The starting design is a 93-residue helical minibinder that rests mainly its third and fourth helices against the target, a NifU N-terminal domain-containing protein of the NIF iron-sulfur cluster assembly system, from candidate-phyla bacteria. All structures and effects on binding described here are computed, not measured.

Target sequence: MYYSKTILKRFLSPKFMGKITKPDGVGNTQNLKCGDVMKIYLKVSKKQGKEVISEIKFETMGCGHAIASTDMICELALGKTLEQAKKIKFSDVALKLGQMPPQKLHCSSLAQYALQQAIFDYEKKHLKPKATPKKN

Starting binder sequence: SEAERRRRHRRDLRRFNERSARFLERGDVEGALRYLEREARRYRSQPQSQAYIEQFLDELVFYRALFRLYEEGDEAERRLLVRAFREEAARRQ

Predicted starting complex, target first:
């Protein structure tokens, strides 16, 4: 069997599928080969002086495997600092999900990129104005 | 055009999800598997140069694994499977 029970059960009962009405950051990616769209929404709060992902949701028009992979990455990201969440790799997702066809690894990469884009979107919105340029 | 191919892909998967759910609601897992294999044969007979056909066939591999889980699952898992297929069809309107 090409798919683990973990992947199949995540598809059947995803925990993080949905939308956030007023998200603090949004990431979007598209798989050019199949046209799948992946959106990740997050909210950020402070915990002990560090910014953490306090809420995370996703929407996708992708395959059932994309749903399972993105749900897992959202679970891994929830409660993490932004720095920790940036470090989540598709290999971490694959380890948690178990057996999958090798050609499906790109779906996990889409979820990883969408998460990184959501964090970048949040950080860009909170970027301090740059100081006046200086010579070297 | 790629937009037309994507709309056809979404429509085909929606139809597959809807019809599969009807088999599964009746507890007819063998009927759902037979339907899946008929769809796989139909799409396999088309030119494989179109990416949407390959994507559809790949989804059927995933759904076959789900149907086999339904055969070995308890009643709660079966209800989740029916719900998941109906939600997938609704998302693909």
């Amino acid at each position: 069997m090409y798919y683990s029970k973990t992947i199949l059960k995540r598809f059947l009962s995803p925990k993080f599928m949905g939308k956030i009405t007023k998200p603090d950051g949004v990431g979007n990616t598209q798989n050019l080969k199949c046209g799948d769209v992946m959106k990740i929404y997050l909210k950020v709060s402070k915990k002990q002086g560090k910014e953490v992902i306090s809420e995370i949701k996703f929407e996708t028009m992708g395959c059932g495997h994309a749903i399972a992979s993105t749900d897992m990455i959202c679970e891994l990201a929830l409660g993490k600092t932004l720095e920790q969440a940036k470090k989540i790799k598709f290999s971490d997702v694959a380890l948690k999900l178990g057996q999958m066809p090798p050609q499906k690894l790109h779906c996990s990469s889409l979820a990883q990129y969408a998460l990184q884009q959501a964090i970048f979107d949040y950080e860009k919105k909170h970027l301090k104005p740059k100081a006046t340029p200086k010579k070297n | 055009s790629e937009a037309e191919r994507r709309r056809r892909h979404r429509r085909d998967l929606r139809r597959f999800n809807e019809r599969s759910a009807r088999f599964l609601e009746r507890g007819d897992v063998e009927g759902a598997l037979r339907y899946l294999e008929r769809e796989a044969r139909r799409y396999r007979s088309q030119p494989q140069s179109q990416a949407y056909i390959e994507q559809f066939l790949d989804e059927l591999v995933f759904y076959r694994a789900l149907f086999r889980l339904y055969e070995e699952g308890d009643e709660a898992e079966r209800r989740l499977l029916v719900r998941a297929f109906r939600e997938e069809a609704a998302r693909r309107q």

On binder helix 3, Phe62 nestles among target Tyr3, Ile7, Leu8, Phe11, Gly64 and His65, while binder Ala65, Leu66 and Leu69 gather around target Leu8. Helix 4 lies along target Phe11, Leu12 and Met17. Each trial mutates the reference, meaning the best binder so far, and is compared with it.

## Trial 1: position 91

Q: Binder Arg91, on helix 4, rests against target Met17. What does p.Arg91Phe do?

A: It ranks far worse than the starting design, and no reliable binding arrangement emerges. A rigid aromatic ring may be a poor substitute for arginine's flexible stem and charged tip.

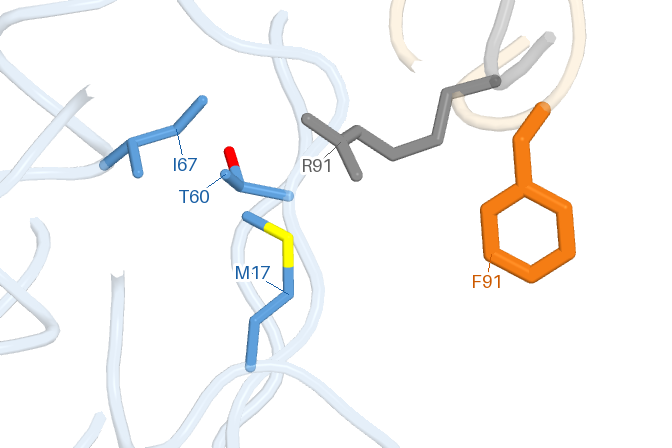
The p.Arg91Phe site with target Met17, Thr60 and Ile67, showing the old side chain in gray, the new one in orange and target residues in blue. In every panel, a dashed line is a polar contact in that particular model; a bond that most other predictions lack is treated as absent in the text.

## Trial 2: positions 6 and 91

Q: Binder Arg6, on helix 1, touches target Gly35, and binder Arg91 touches target Met17. How does p.Arg6Ser + p.Arg91Ile fare?

A: The calculation strongly disfavors it and cannot place the binder with confidence. Losing arginine's reach or charge may matter, but neither mutation can be singled out.

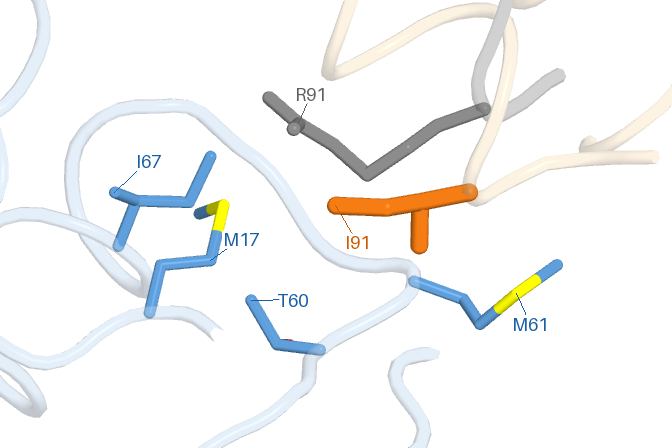
The p.Arg91Ile site with target Met17, Thr60, Met61 and Ile67.

## Trial 3: positions 55 and 62

Q: On binder helix 3, Gln55 meets target Cys34 and Phe62 fills the pocket beside target Phe11. What follows from p.Gln55Glu + p.Phe62Glu?

A: The pair is predicted to impair binding severely, leaving no dependable complex. Burying a carboxylate in a largely nonpolar pocket is a likely cost, though position 55 may contribute.

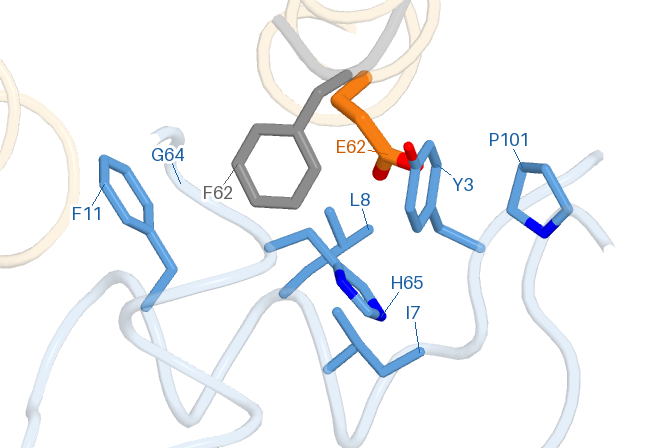
The p.Phe62Glu mutation, laid onto the reference pose, with target Tyr3, Ile7, Leu8, Phe11 and His65.

## Trial 4: positions 55 and 80

Q: Binder Gln55 contacts target Cys34, while binder Leu80, on helix 4, only grazes target Leu12. What about p.Gln55Asp + p.Leu80Gln?

A: This variant ranks better and becomes the reference. Gln80 settles against target Leu12 and hydrogen-bonds to target Ser13, while Asp55 just brushes target Lys33 and Cys34. Binder Glu59 gains a hydrogen bond to the backbone of target Gly64, although binder Ala65 and Ala84 lose touch with target Met1 and Leu12, respectively. The new hydrogen bonds plausibly outweigh those losses, but the credit belongs to the pair.

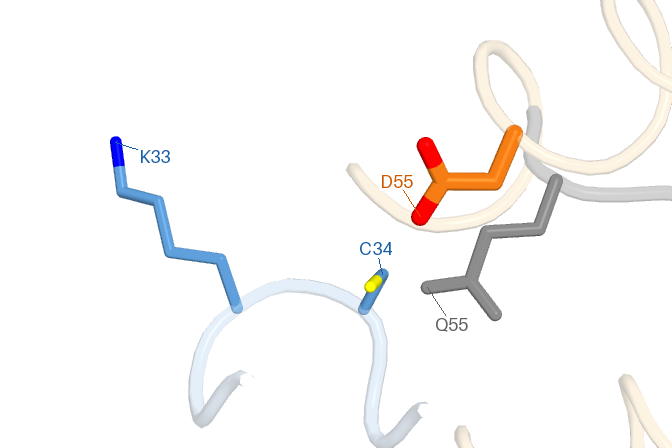
The p.Gln55Asp site with target Lys33 and Cys34.

## Trial 5: positions 62 and 66

Q: Binder Phe62 occupies its pocket, and Leu66, one turn along, touches target Leu8, Phe11 and Leu12. How does p.Phe62Tyr + p.Leu66Trp compare?

A: It ranks far worse, with no trustworthy placement on the target. Both side chains grow, which may overcrowd a closely fitted surface.

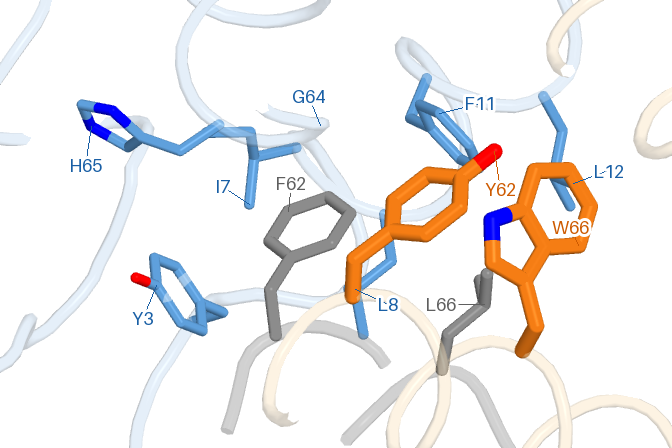
The p.Phe62Tyr + p.Leu66Trp variant, laid onto the reference pose, with target Tyr3, Leu8, Phe11, Leu12 and His65.

## Trial 6: position 62

Q: Binder Phe62 lies between the target helix bearing Phe11 and the one bearing His65. What does p.Phe62Trp do alone?

A: It is predicted to impair binding greatly, and the binder's position becomes uncertain. Aromatic character is apparently not enough, as the double ring is probably too large for this space.

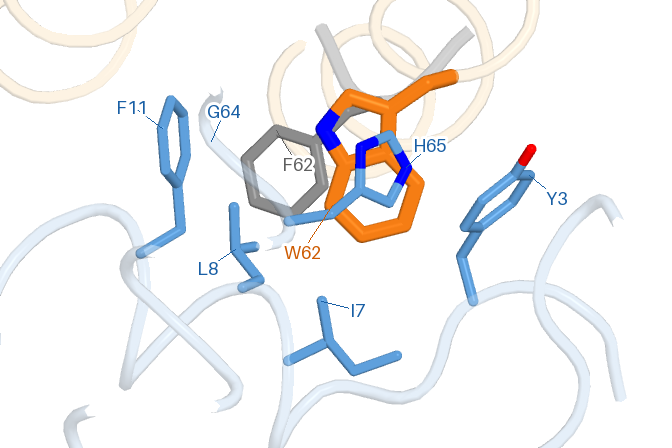
The p.Phe62Trp site with target Tyr3, Ile7, Leu8, Phe11, Gly64 and His65.

## Trial 7: positions 65 and 88

Q: Binder Ala65 touches target Leu8, and binder Glu88 leans on target Phe11. What comes of p.Ala65Thr + p.Glu88Pro?

A: The pair is heavily disfavored by the calculation, which finds no convincing complex. Proline may disrupt helix 4, and branched threonine may fit poorly in helix 3. Either could be responsible.

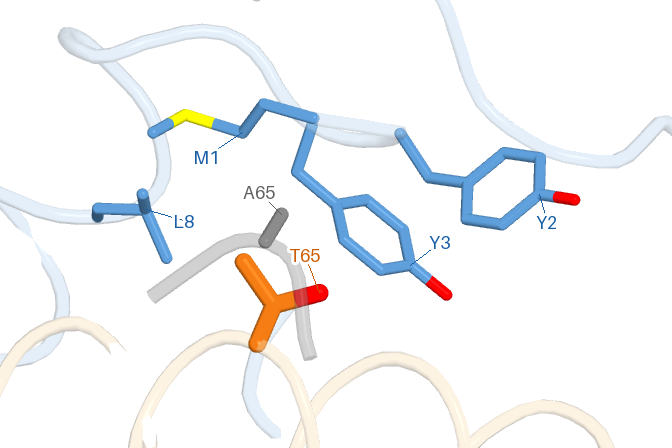
The p.Ala65Thr site with target Met1, Tyr2, Tyr3 and Leu8.

## Trial 8: positions 62 and 88

Q: Binder Phe62 and Glu88 both contact target Phe11. Where does p.Phe62Leu + p.Glu88Ile rank?

A: Far worse than the reference, and its contacts cannot be read reliably. Leucine is nonpolar but lacks the broad, flat ring and may underfill the pocket. The part played by Ile88 is unresolved.

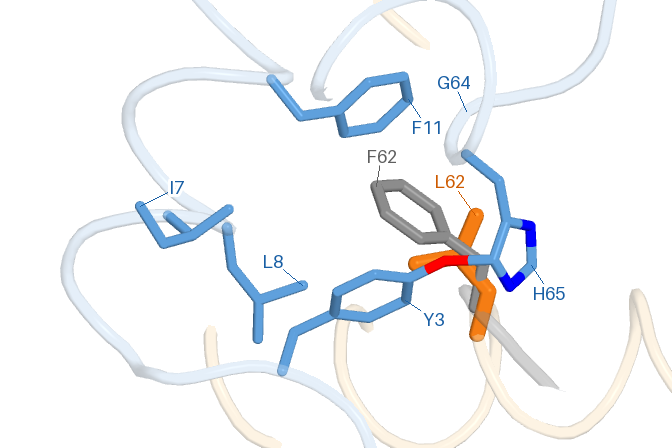
The p.Phe62Leu site with target Tyr3, Ile7, Leu8, Phe11, Gly64 and His65.

## Trial 9: positions 62 and 81

Q: Binder Phe62 sits in the pocket, and binder Leu81 meets target Leu12. What is the effect of p.Phe62Gly + p.Leu81Met?

A: Predicted binding is greatly impaired, with no well-defined docking. Glycine would empty the pocket and could loosen helix 3, so this says little about methionine at 81.

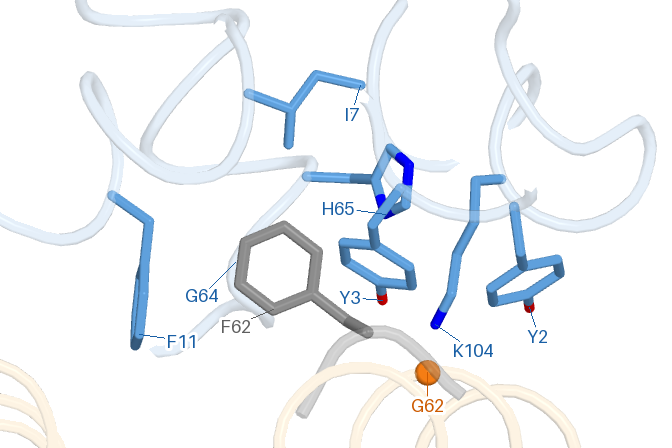
The p.Phe62Gly site with target Tyr3, Ile7, Phe11, Gly64 and His65.

## Trial 10: positions 6 and 62

Q: Binder Arg6 now only skims target Leu32, Cys34 and Gly35, while binder Phe62 remains in its pocket. How does p.Arg6Leu + p.Phe62Tyr do?

A: It ranks far worse and yields no credible arrangement. Both variants carrying Tyr62 fare badly, suggesting that the pocket does not accommodate the hydroxyl, though neither tests it alone.

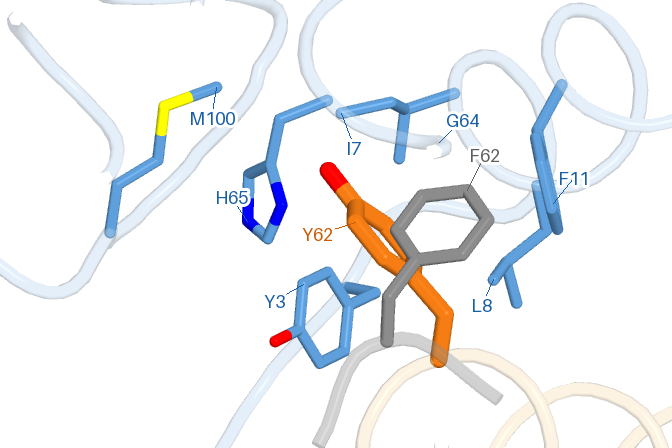
The p.Phe62Tyr site with target Tyr3, Ile7, Leu8, Phe11, His65 and Met100.

## Trial 11: position 69

Q: Binder Leu69, late in helix 3, lies against target Lys5 and Leu8. What happens with p.Leu69Ala?

A: The calculation strongly disfavors it and no longer seats the binder securely. Alanine is probably too short to cover target Leu8 and the nonpolar stem of Lys5.

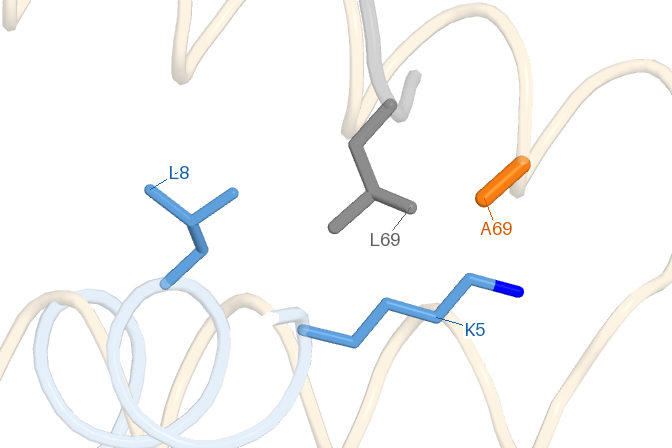
The p.Leu69Ala mutation, laid onto the reference pose, with target Lys5 and Leu8.

## Trial 12: positions 58 and 66

Q: Binder Asp58 hydrogen-bonds to target Gln103 and touches Lys104, while binder Leu66 covers target Leu8, Phe11 and Leu12. What about p.Asp58Arg + p.Leu66Phe?

A: This pair is predicted to impair binding sharply, and the geometry is left unsettled. Arginine would bring positive charge near target Lys104, and phenylalanine may crowd the leucine's site.

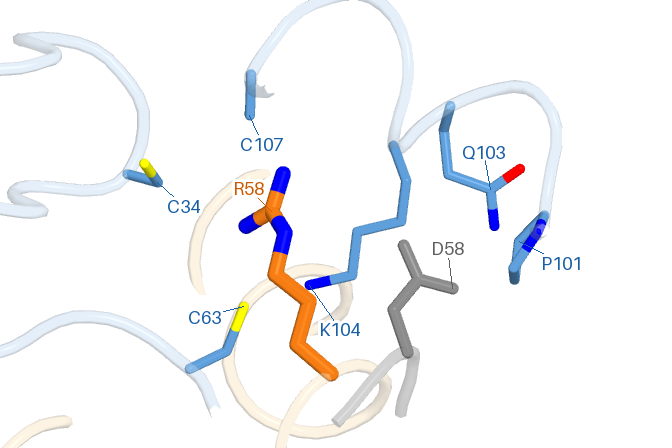
The p.Asp58Arg mutation, laid onto the reference pose, with target residues including Pro101, Gln103 and Lys104.

## Trial 13: positions 58 and 91

Q: Binder Asp58 engages target Gln103 and Lys104, and binder Arg91 touches target Met17. How does p.Asp58Val + p.Arg91Val compare?

A: It ranks far worse, without a reliable model of the complex. Valine's side chain offers no hydrogen bonds and is less suited to helices than arginine's, which may help explain the result.

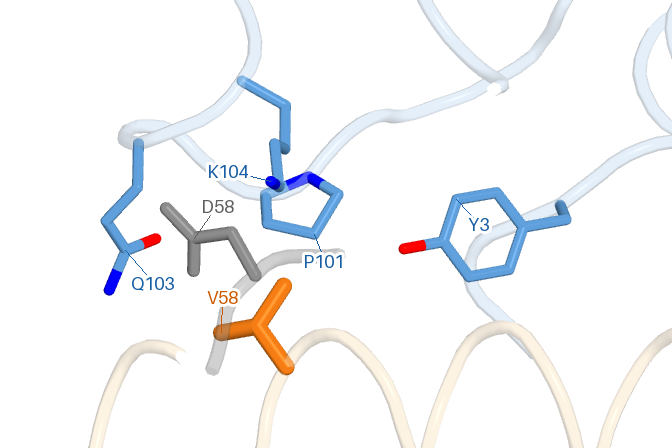
The p.Asp58Val site with target Tyr3, Pro101, Gln103 and Lys104.

## Trial 14: position 91

Q: What does reversing the charge of binder Arg91, beside target Met17, with p.Arg91Glu do?

A: The reversal is strongly disfavored, and no clear binding mode remains. Since phenylalanine also fares poorly here, the site seems to need arginine's length, positive charge or hydrogen-bond donors.

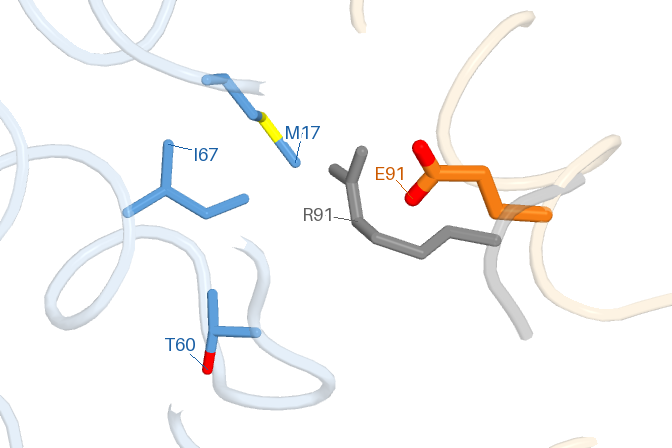
The p.Arg91Glu site with target Met17, Thr60 and Ile67.

## Trial 15: positions 59 and 70

Q: Binder Glu59 touches target Cys63 and hydrogen-bonds to the Gly64 backbone, while binder Tyr70 rests on target Leu12. What follows from p.Glu59Asn + p.Tyr70Phe?

A: The variant ranks far worse, and the binder shifts. Asn59 still touches target Cys63 but lacks the hydrogen bond, and Phe70 has no lasting contact. Binder Glu88 leaves target Phe11, and binder Asp55 comes near the like-charged target Asp36. Lost anchoring and repulsion may both contribute.

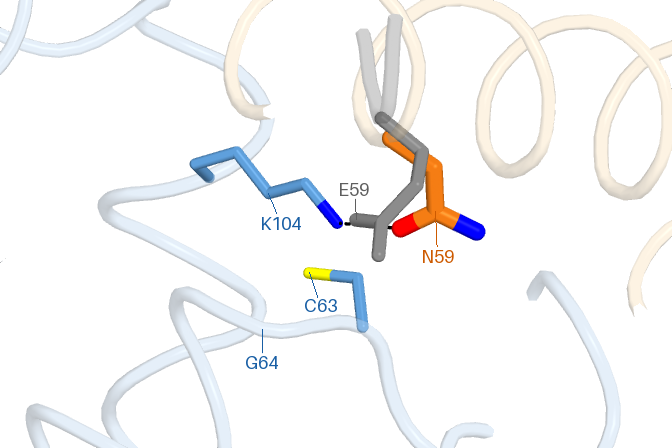
The p.Glu59Asn site with target Cys63, Gly64 and Lys104.

## Trial 16: positions 51 and 75

Q: Neither binder Ala51, on helix 3, nor Glu75, on helix 4, touches the target consistently. What comes of p.Ala51Ile + p.Glu75Ala?

A: The calculation favors the pair, and both mutations join the reference. Ile51 lightly brushes target Lys33, and Ala75 makes no persistent contact, so the contacts do not really explain the gain.

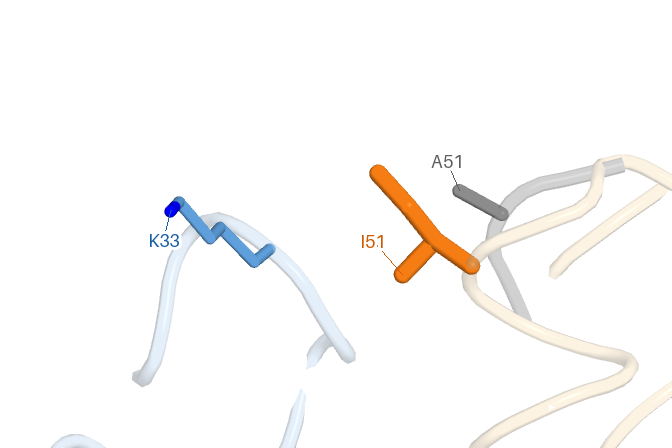
The p.Ala51Ile site with target Lys33.

## Trial 17: position 58

Q: Binder Asp58 lies against target Pro101, Gln103 and Lys104, hydrogen-bonding to Gln103. How does p.Asp58Gly fare?

A: It ranks worse and is not kept. Gly58 hardly reaches target Gln103 and Lys104. Binder Glu54 and Val61 now touch target Gln103 and Pro101, respectively, and binder Asp55 gains a backbone hydrogen bond to target Lys104. These apparently do not make up for the lost side chain or for glycine's flexibility within a helix.

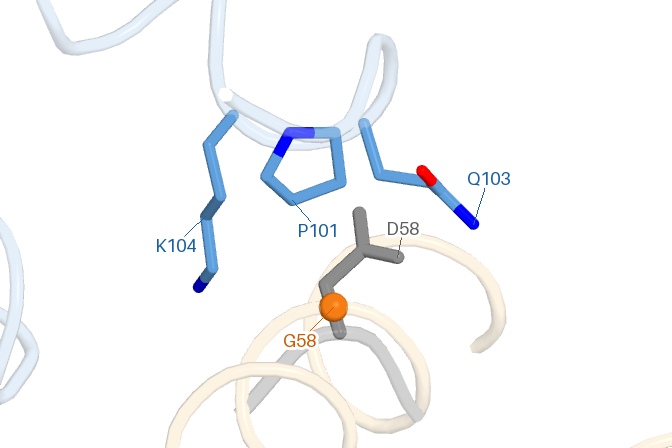
The p.Asp58Gly site with target Pro101, Gln103 and Lys104.

## Trial 18: position 87

Q: Binder Glu87, on helix 4, has no regular partner on the target. What does p.Glu87Arg do?

A: It is predicted to improve binding and is carried forward. Arg87 hydrogen-bonds to the backbone of target Phe11 and lies along target Pro14 and Met17. The longer side chain probably spans the gap, offering the backbone a donor that glutamate lacks.

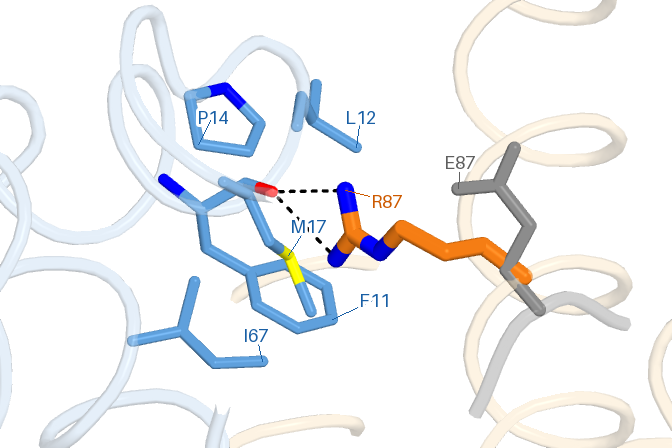
The p.Glu87Arg site with target Phe11, Leu12, Pro14, Met17 and Ile67.

## The overall best design

The top-ranked design carries p.Ala51Ile + p.Gln55Asp + p.Glu75Ala + p.Leu80Gln + p.Glu87Arg. It ranks far better than the start, with a confidently predicted interface. In that model, binder Asp55 forms a salt bridge with target Lys104, and binder Arg91 hydrogen-bonds to the backbone of target Thr60 and Gly62.

Final binder sequence: SEAERRRRHRRDLRRFNERSARFLERGDVEGALRYLEREARRYRSQPQSQIYIEDFLDELVFYRALFRLYEEGDAAERRQLVRAFRREAARRQ

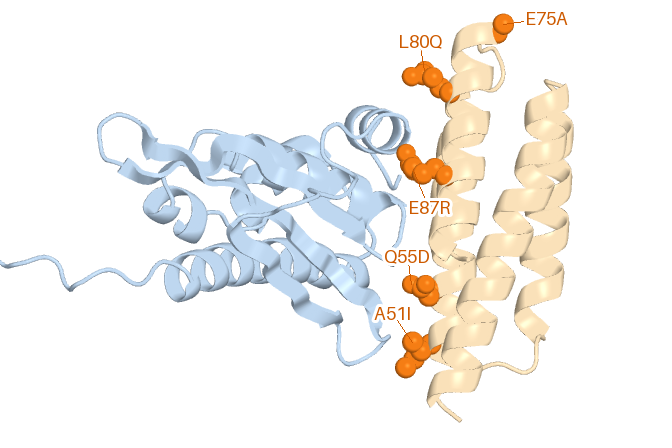
The whole final complex, with the target in pale blue, the binder in pale orange and side chains that differ from the start as orange spheres.

## What this target wants from a binder

The predictions favor a closely fitted nonpolar center on binder helix 3. Phenylalanine at 62 fills the pocket between target Phe11 and His65, while binder Ala65, Leu66, Leu69 and Tyr70, joined by Ala84 and Glu88 from helix 4, cover the target's Leu8, Phe11 and Leu12 patch.

Around that center, they favor acidic side chains at binder positions 55, 58 and 59, facing target Lys104, Gln103 and the Gly64 backbone. On helix 4 they favor long hydrogen-bond donors: arginines at 87 and 91 for the target backbone, and glutamine at 80 for target Ser13. Support for binder Asp55, Glu59 and Gln80, as for Ile51 and Ala75, comes only from paired mutations.

Single mutations argue against tryptophan at 62, alanine at 69, glycine at 58, and phenylalanine or glutamate at 91. With less certainty, the paired predictions also discourage the other replacements tried at 62, bulkier rings at 66 and proline within helix 4.